# Replacing side chains on a minibinder for an ArsR-type protein

The target is an HTH arsR-type domain-containing protein from Chloroflexota.

Target sequence: MVTPTLTQEITQLHADICSALADPKRILILYALAEQPRNVSEVAGEVGISQPAASRHLNILRERGMVSAKREGQAVVYMLVDARTIQALDLLRAVLADNLRTRGLLAETFLDPH

Starting binder: MTLREYVERQAEIIARLDPEDGDSEEEYERKRQAFREEMAALTAEFMESADFRRLRREFGGLSPLALLMLIFLANVLQ

Modelled complex:
């Protein structure tokens, strides 16, 4: 049973995590950084967005502790803080993919246009 | 609140967060704070719903947080 206090803690944590992951481009950035560290120009190119947009996404991810930045010579290089972030996303995507093949409430909601 | 209503309102909240080239850092931070507040309130309402209880039974191995994240990812990625 979920109490009001536990509900508040869950919804706040959920909202905080969601704010970091609310944009597919930020999810793509996390995957690109899992491959190798990258500067902002490289991130923008990999994801297909402007450099200012990439910089904003990277700042959001850094504020949430999902990426870190290090100055290397003339450039700032970003890297994934913890590979478990990608592992968690992969696991949740696998669960979602398996469930959408069934006739549960979630599949009905996302696969039915009404 | 049904799951469909939750998903639709969640998608509206997600859409309002998108960064624009013209947004100052201050403007975008306000969007992020509004997102957090709106999402938390909406999700708290949904957690009291019959559909949330149904989903808890369908996904009996998932914690409430994991289930809510699953719904969110479905909304963002679909």
């Amino acid at each position: 049973m979920v109490t009001p206090t536990l509900t508040q803690e869950i919804t706040q944590l959920h909202a905080d995590i969601c704010s970091a992951l609310a944009d597919p481009k930020r999810i793509l950035i996390l995957y690109a950084l899992a491959e190798q560290p990258r500067n902002v120009s490289e991130v923008a190119g990999e994801v297909g967005i402007s450099q200012p947009a990439a910089s904003r996404h990277l700042n959001i991810l850094r504020e949430r502790g999902m990426v870190s930045a290090k100055r290397e010579g003339q450039a700032v290089v970003y890297m994934l803080v913890d590979a478990r972030t990608i592992q968690a996303l992969d696991l949740l995507r696998a669960v979602l993919a398996d469930n959408l093949r069934t006739r549960g409430l979630l599949a009905e909601t996302f696969l039915d246009p009404h | 609140m049904t799951l469909r209503e939750y998903v639709e309102r969640q998608a509206e909240i997600i859409a309002r967060l998108d960064p624009e080239d013209g947004d100052s850092e201050e403007e975008y931070e306000r969007k992020r704070q509004a997102f957090r507040e709106e999402m938390a309130a909406l999700t708290a309402e949904f957690m009291e719903s019959a559909d949330f209880r149904r989903l808890r039974r369908e996904f009996g191995g998932l914690s409430p947080l994991a289930l809510l994240m699953l719904i969110f990812l479905a909304n963002v990625l679909q």

All structures here, and all verdicts on whether binding rises, falls or holds, are computed rather than measured.

## 1. L55Q + A74L

Problem: The binder's Leu55 rests on target Leu105, and its Ala74 on target Leu96 and Phe110. Would L55Q + A74L outcompete the starting design?

Solution: Plausibly not; they look evenly matched, so the start remains the working design. Both new side chains keep the old contacts, and Leu74 also reaches target Leu106, with no evident net benefit.

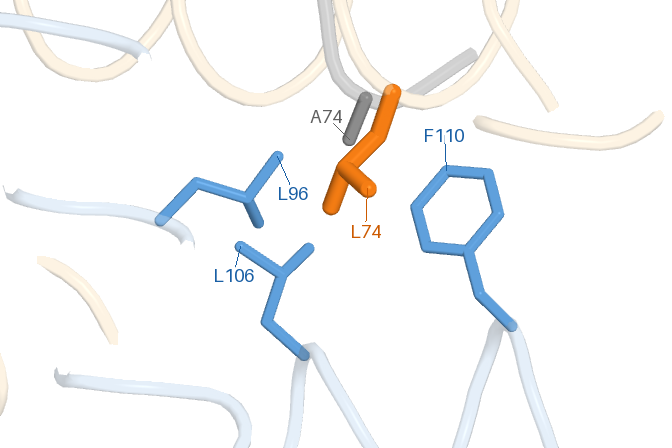
A74L beside target Leu96, Leu106 and Phe110, with the old side chain gray, the new one orange and target residues blue. Each close-up shows one of several predicted models, with close polar atoms joined by dashes; a bond that most other predictions lack is treated as absent in the text.

## 2. D23M + L68H

Problem: The backbones of binder Asp23 and Leu68 hydrogen-bond to target Arg56 and His14, respectively, and Leu68 also leans on that histidine. Does D23M + L68H outperform the working design?

Solution: No, it is predicted to underperform badly. No reliable bound arrangement emerges, and this pair alone cannot show which replacement is responsible.

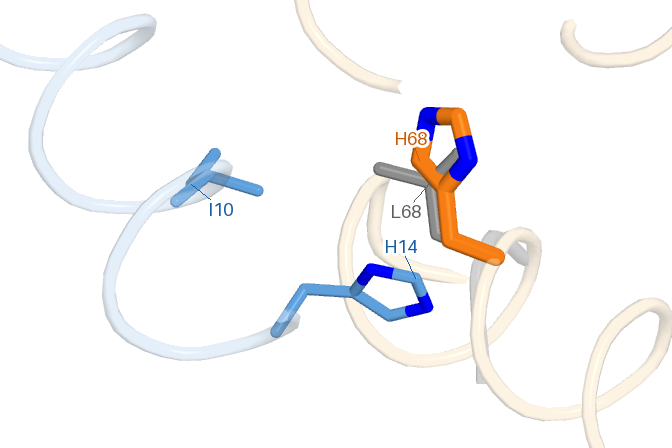
L68H with target Ile10 and His14.

## 3. V7T

Problem: Val7, in the binder's first helix, touches target Thr109 and Phe110. Will the target be bound less tightly after V7T?

Solution: No, about equally tightly by prediction, and Val7 stays. Threonine keeps only the Phe110 contact, but its similar shape may be enough.

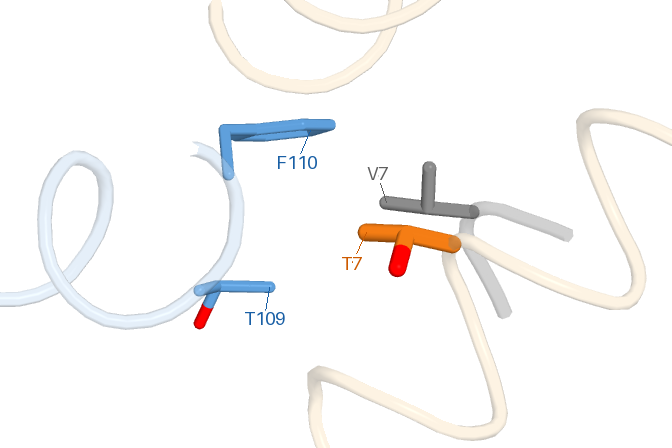
V7T with target Thr109 and Phe110.

## 4. L17Y

Problem: Leu17, also in the first helix, only grazes target Ser19, Ala22 and Arg26. How should L17Y rank against the working design?

Solution: Above it in predicted binding, so L17Y is carried forward. The tyrosine makes no consistent target contact. Elsewhere, binder Leu55 gains target Leu106 and binder Tyr28 loses a hydrogen bond to target Arg26, but such shifts do not explain the gain.

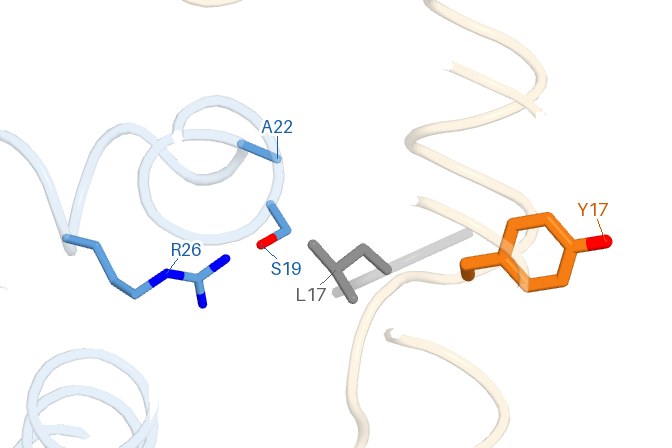
L17Y with target Ser19, Ala22 and Arg26.

## 5. Q10S + F59D

Problem: Binder Gln10 brushes target His14, while Phe59, in a binder loop, lies against target Val95, Asn99 and Leu106. Is Q10S + F59D worth making?

Solution: Probably not; binding is predicted to fall sharply. Ser10 has no stable partner, and Asp59 scarcely reaches target Asn99 and Leu106. Trading an aromatic ring for a charge on a mostly greasy patch is the likelier cause, though neither replacement is tested alone.

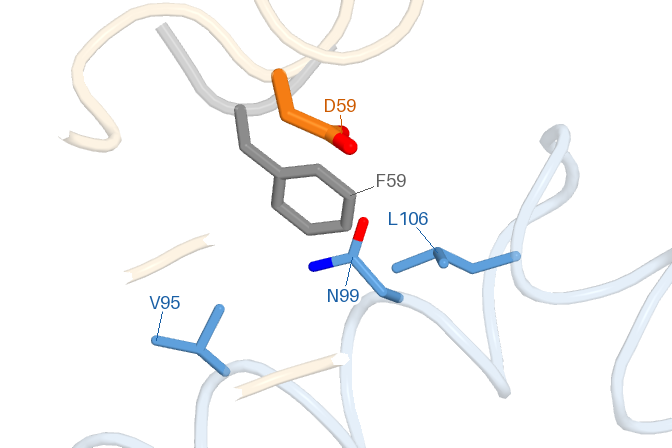
F59D with target Val95, Asn99 and Leu106.

## 6. L55M

Problem: Leu55, in the binder's third helix, contacts target Leu105 and Leu106. Might the L55M mutant bind more poorly?

Solution: No; predicted binding is similar, and Leu55 stays. Methionine covers both target leucines, so one medium-sized hydrophobic side chain apparently stands in for another.

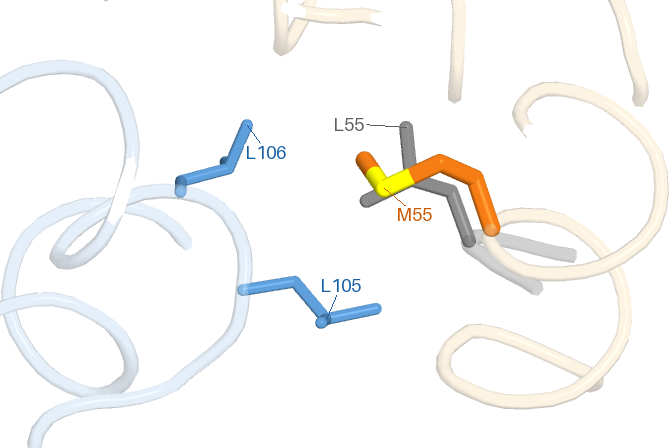
L55M with target Leu105 and Leu106.

## 7. F35M + L55I + F59I + L70Y

Problem: Binder Phe35 sits on target Cys18 and Ser19. Binder Leu55, Phe59 and Leu70 share target Leu106, with Leu70 also meeting target Leu92, Val95 and Leu96. Would F35M + L55I + F59I + L70Y outcompete the working design?

Solution: No, it is predicted to lose heavily, and no dependable complex is found. Tyrosine may crowd the space that Leu70 fills, but any of the four replacements could contribute.

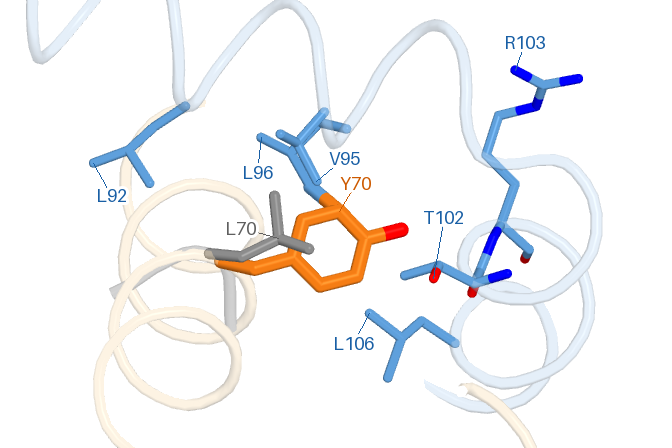
L70Y with target Leu92, Val95, Leu96 and Leu106.

## 8. L73E

Problem: Leu73, in the binder's fourth helix, nestles against target Leu89 and Leu92. Does L73E outperform the working design?

Solution: No, its modelled binding is far weaker. Glutamate leaves both leucines and touches target Arg93 instead. A nearby positive charge apparently cannot make up for lost hydrophobic packing.

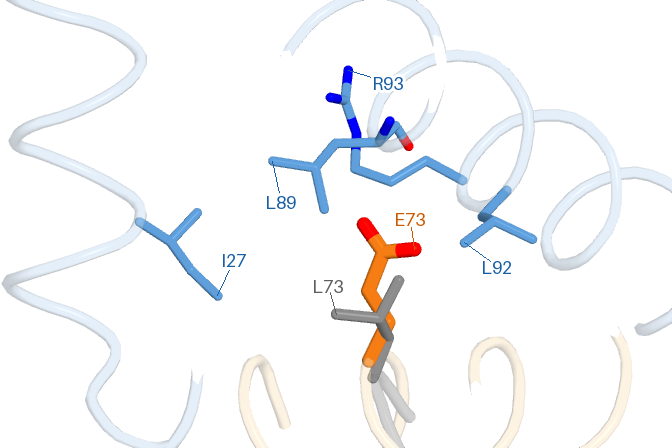
L73E with target Ile27, Leu89, Leu92 and Arg93.

## 9. D21W + V76Y

Problem: Asp21, in a binder loop, lightly touches target Arg56, and Val76, in the fourth helix, meets target Ala22 and Pro24. Will the target be held less tightly after D21W + V76Y?

Solution: Yes, much less tightly, the prediction says. Trp21 finds target Pro52, Tyr76 keeps only target Pro24, and binder Leu55 loses both its partners. The bulky rings may shift how the binder sits, though their separate effects are unknown.

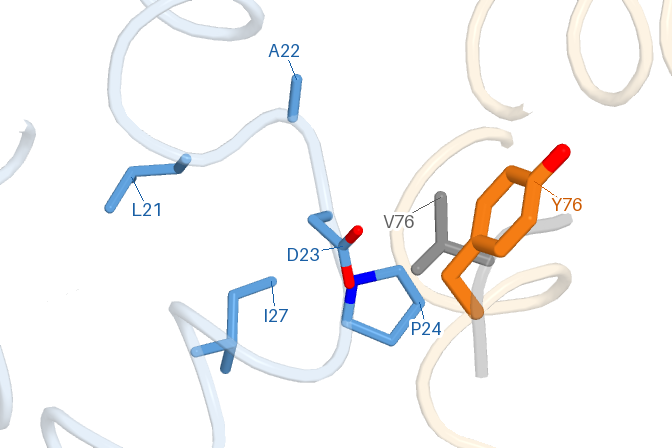
V76Y with target Ala22, Pro24 and their neighbors.

## 10. N75S + V76K

Problem: Binder Asn75 touches target Phe110, while neighboring Val76 covers target Ala22 and Pro24. Where should N75S + V76K rank?

Solution: Level with the working design in computed binding, so it is not adopted. Ser75 keeps its contact, and Lys76 gives up target Pro24 but hydrogen-bonds to the backbone of target Ala22. Gains and losses may cancel.

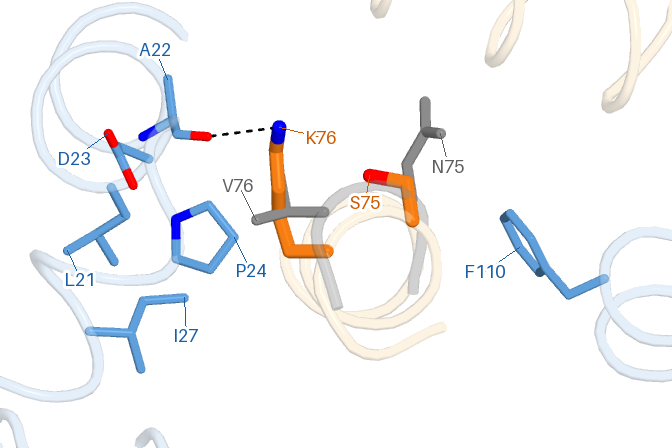
N75S + V76K with target Ala22, Pro24 and Phe110.

## 11. A11S + R36M

Problem: Binder Ala11 has no regular target contact, whereas Arg36, in the second helix, forms a salt bridge with target Asp16. Is A11S + R36M worth a try?

Solution: Probably, yes. A gain in binding is predicted, and both replacements join the working design. Met36 lies against target Ala15 and Asp16, while Ser11 still lacks a partner. Nonpolar packing may serve better here than the salt bridge, although an indirect effect of serine cannot be excluded.

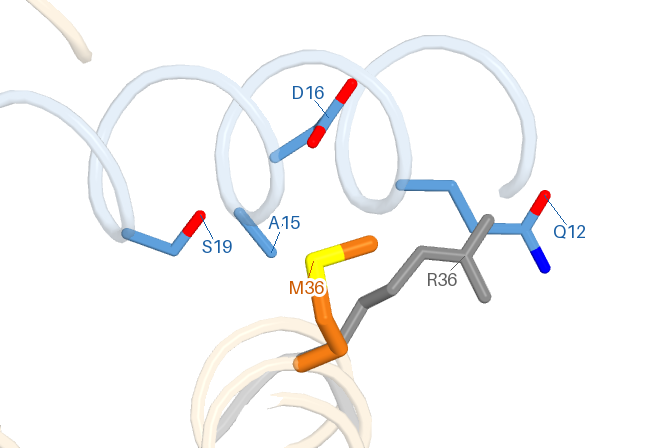
R36M with target Gln12, Ala15, Asp16 and Ser19.

## 12. Y28A + R32Y + L65A + A74P

Problem: Binder Tyr28 and Arg32 touch target Ile60 and Arg64, respectively. In the fourth helix, Leu65 meets target Leu13 and His14, and Ala74 meets target Leu96 and Phe110. Might Y28A + R32Y + L65A + A74P bind more poorly?

Solution: Yes, far poorer binding is expected, and the binder cannot be placed with confidence. Proline tends to break helices and the alanines remove packing surface, so there are several plausible causes.

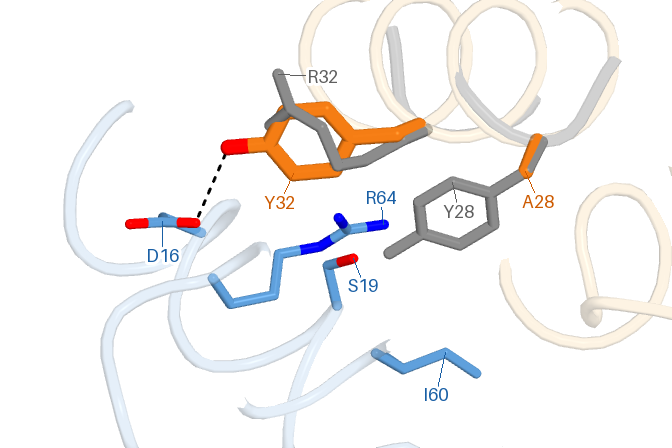
Y28A + R32Y with target Asp16, Ser19, Ile60 and Arg64.

## 13. M39N + M69L

Problem: Binder Met39 covers target His14 and Ala15, and binder Met69 covers target His14 and Ile17. Would M39N + M69L outcompete the working design?

Solution: No, it is predicted to lose. Leu69 keeps both contacts, while Asn39 exchanges its packing for a hydrogen bond to target His14. That exchange looks the more likely cost, but it is not isolated.

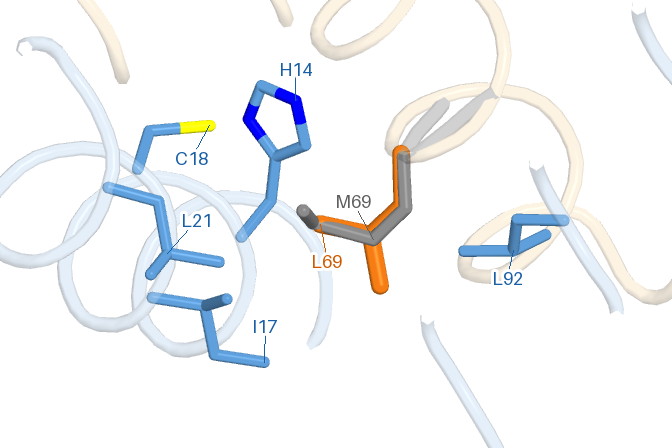
M69L with target His14, Ile17 and Cys18.

## 14. L68H

Problem: Binder Leu68 engages target His14 through both packing and a backbone hydrogen bond. Does L68H alone outperform the working design?

Solution: No, it underperforms by a wide predicted margin. His68 still touches target His14, but the hydrogen bond is gone, perhaps because the polar ring fits differently. This suggests L68H could account for the result of mutant 2.

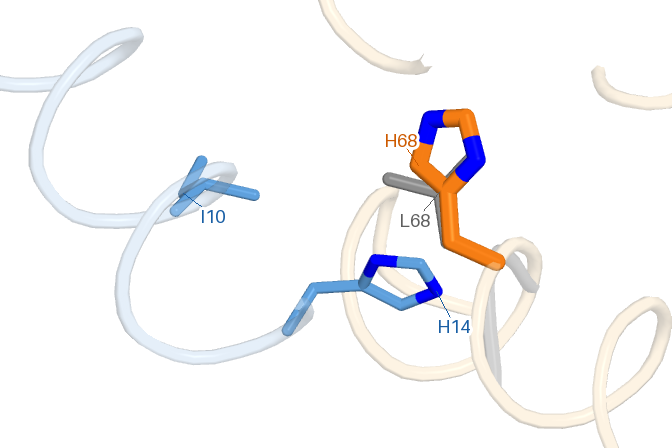
L68H beside target Ile10 and His14.

## 15. R32Y + F35L

Problem: Binder Arg32 lies against the similarly charged target Arg64, and binder Phe35 against target Cys18 and Ser19. Will the target be bound less tightly after R32Y + F35L?

Solution: Yes, less tightly by prediction. Tyr32 hydrogen-bonds to target Asp16 and Arg64, but Leu35 no longer reaches target Cys18. Losing the phenylalanine ring may outweigh the new bonds, or tyrosine may itself fit poorly.

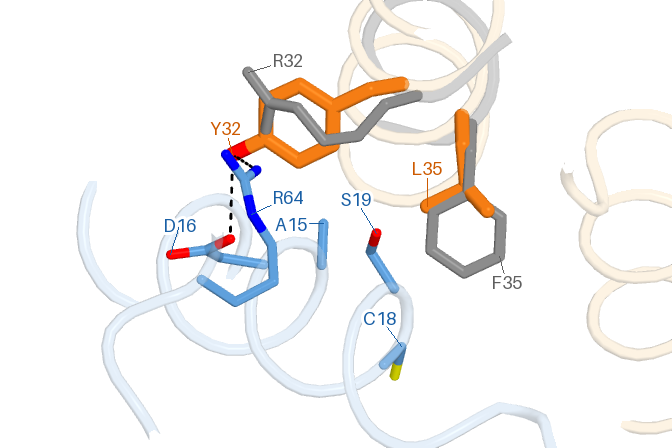
R32Y + F35L with target Asp16, Cys18, Ser19 and Arg64.

## 16. E20K + Y28S + E29R + R32Q

Problem: Binder Glu20 and Glu29 lack lasting target contacts, Tyr28 rests on target Ile60, and Arg32 still faces target Arg64. How should E20K + Y28S + E29R + R32Q rank?

Solution: Above the working design in predicted binding, and all four are kept. Arg29 forms a salt bridge with target Glu63, while Gln32 touches target Ile60 and hydrogen-bonds to target Glu63 and Arg64. Lys20 and Ser28 only skim the target. Better charge matching is a reasonable explanation, though no single replacement can be credited.

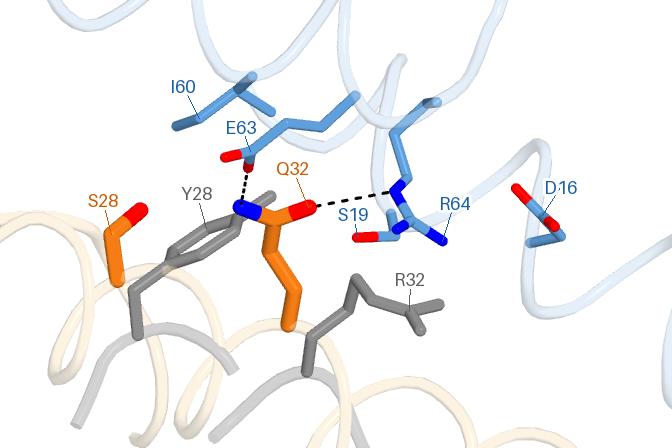
Y28S + R32Q with target Ile60, Glu63 and Arg64.

## What this target wants

The best design carries A11S + L17Y + E20K + Y28S + E29R + R32Q + R36M and is predicted to bind far better than the start.

Final sequence: MTLREYVERQSEIIARYDPKDGDSEEESRRKQQAFMEEMAALTAEFMESADFRRLRREFGGLSPLALLMLIFLANVLQ

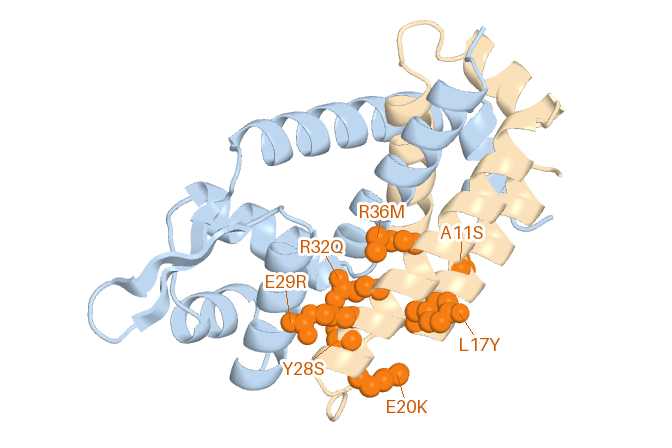
The final complex, with the target pale blue, the binder pale orange and side chains that differ from the start as orange spheres.

The predictions favor a largely hydrophobic interface. The clearest cases are binder Leu68 against target His14, and binder Leu73 against target Leu89 and Leu92. Combined mutants also suggest keeping phenylalanine at binder positions 35 and 59, methionine at 39 and leucine at 70. Positions 7 and 55 tolerate modest changes.

Along the binder's second helix, the favored combinations place methionine at 36 over target Ala15 and Asp16, a positive charge at 29 opposite target Glu63, and a neutral hydrogen-bonding side chain at 32 beside target Arg64. Tyrosine is favored at binder position 17, for reasons that remain unclear.

The predictions argue against histidine at binder position 68 and glutamate at 73. Less certainly, they discourage aspartate at 59, proline in the fourth helix, and large rings at 21 and 76 together.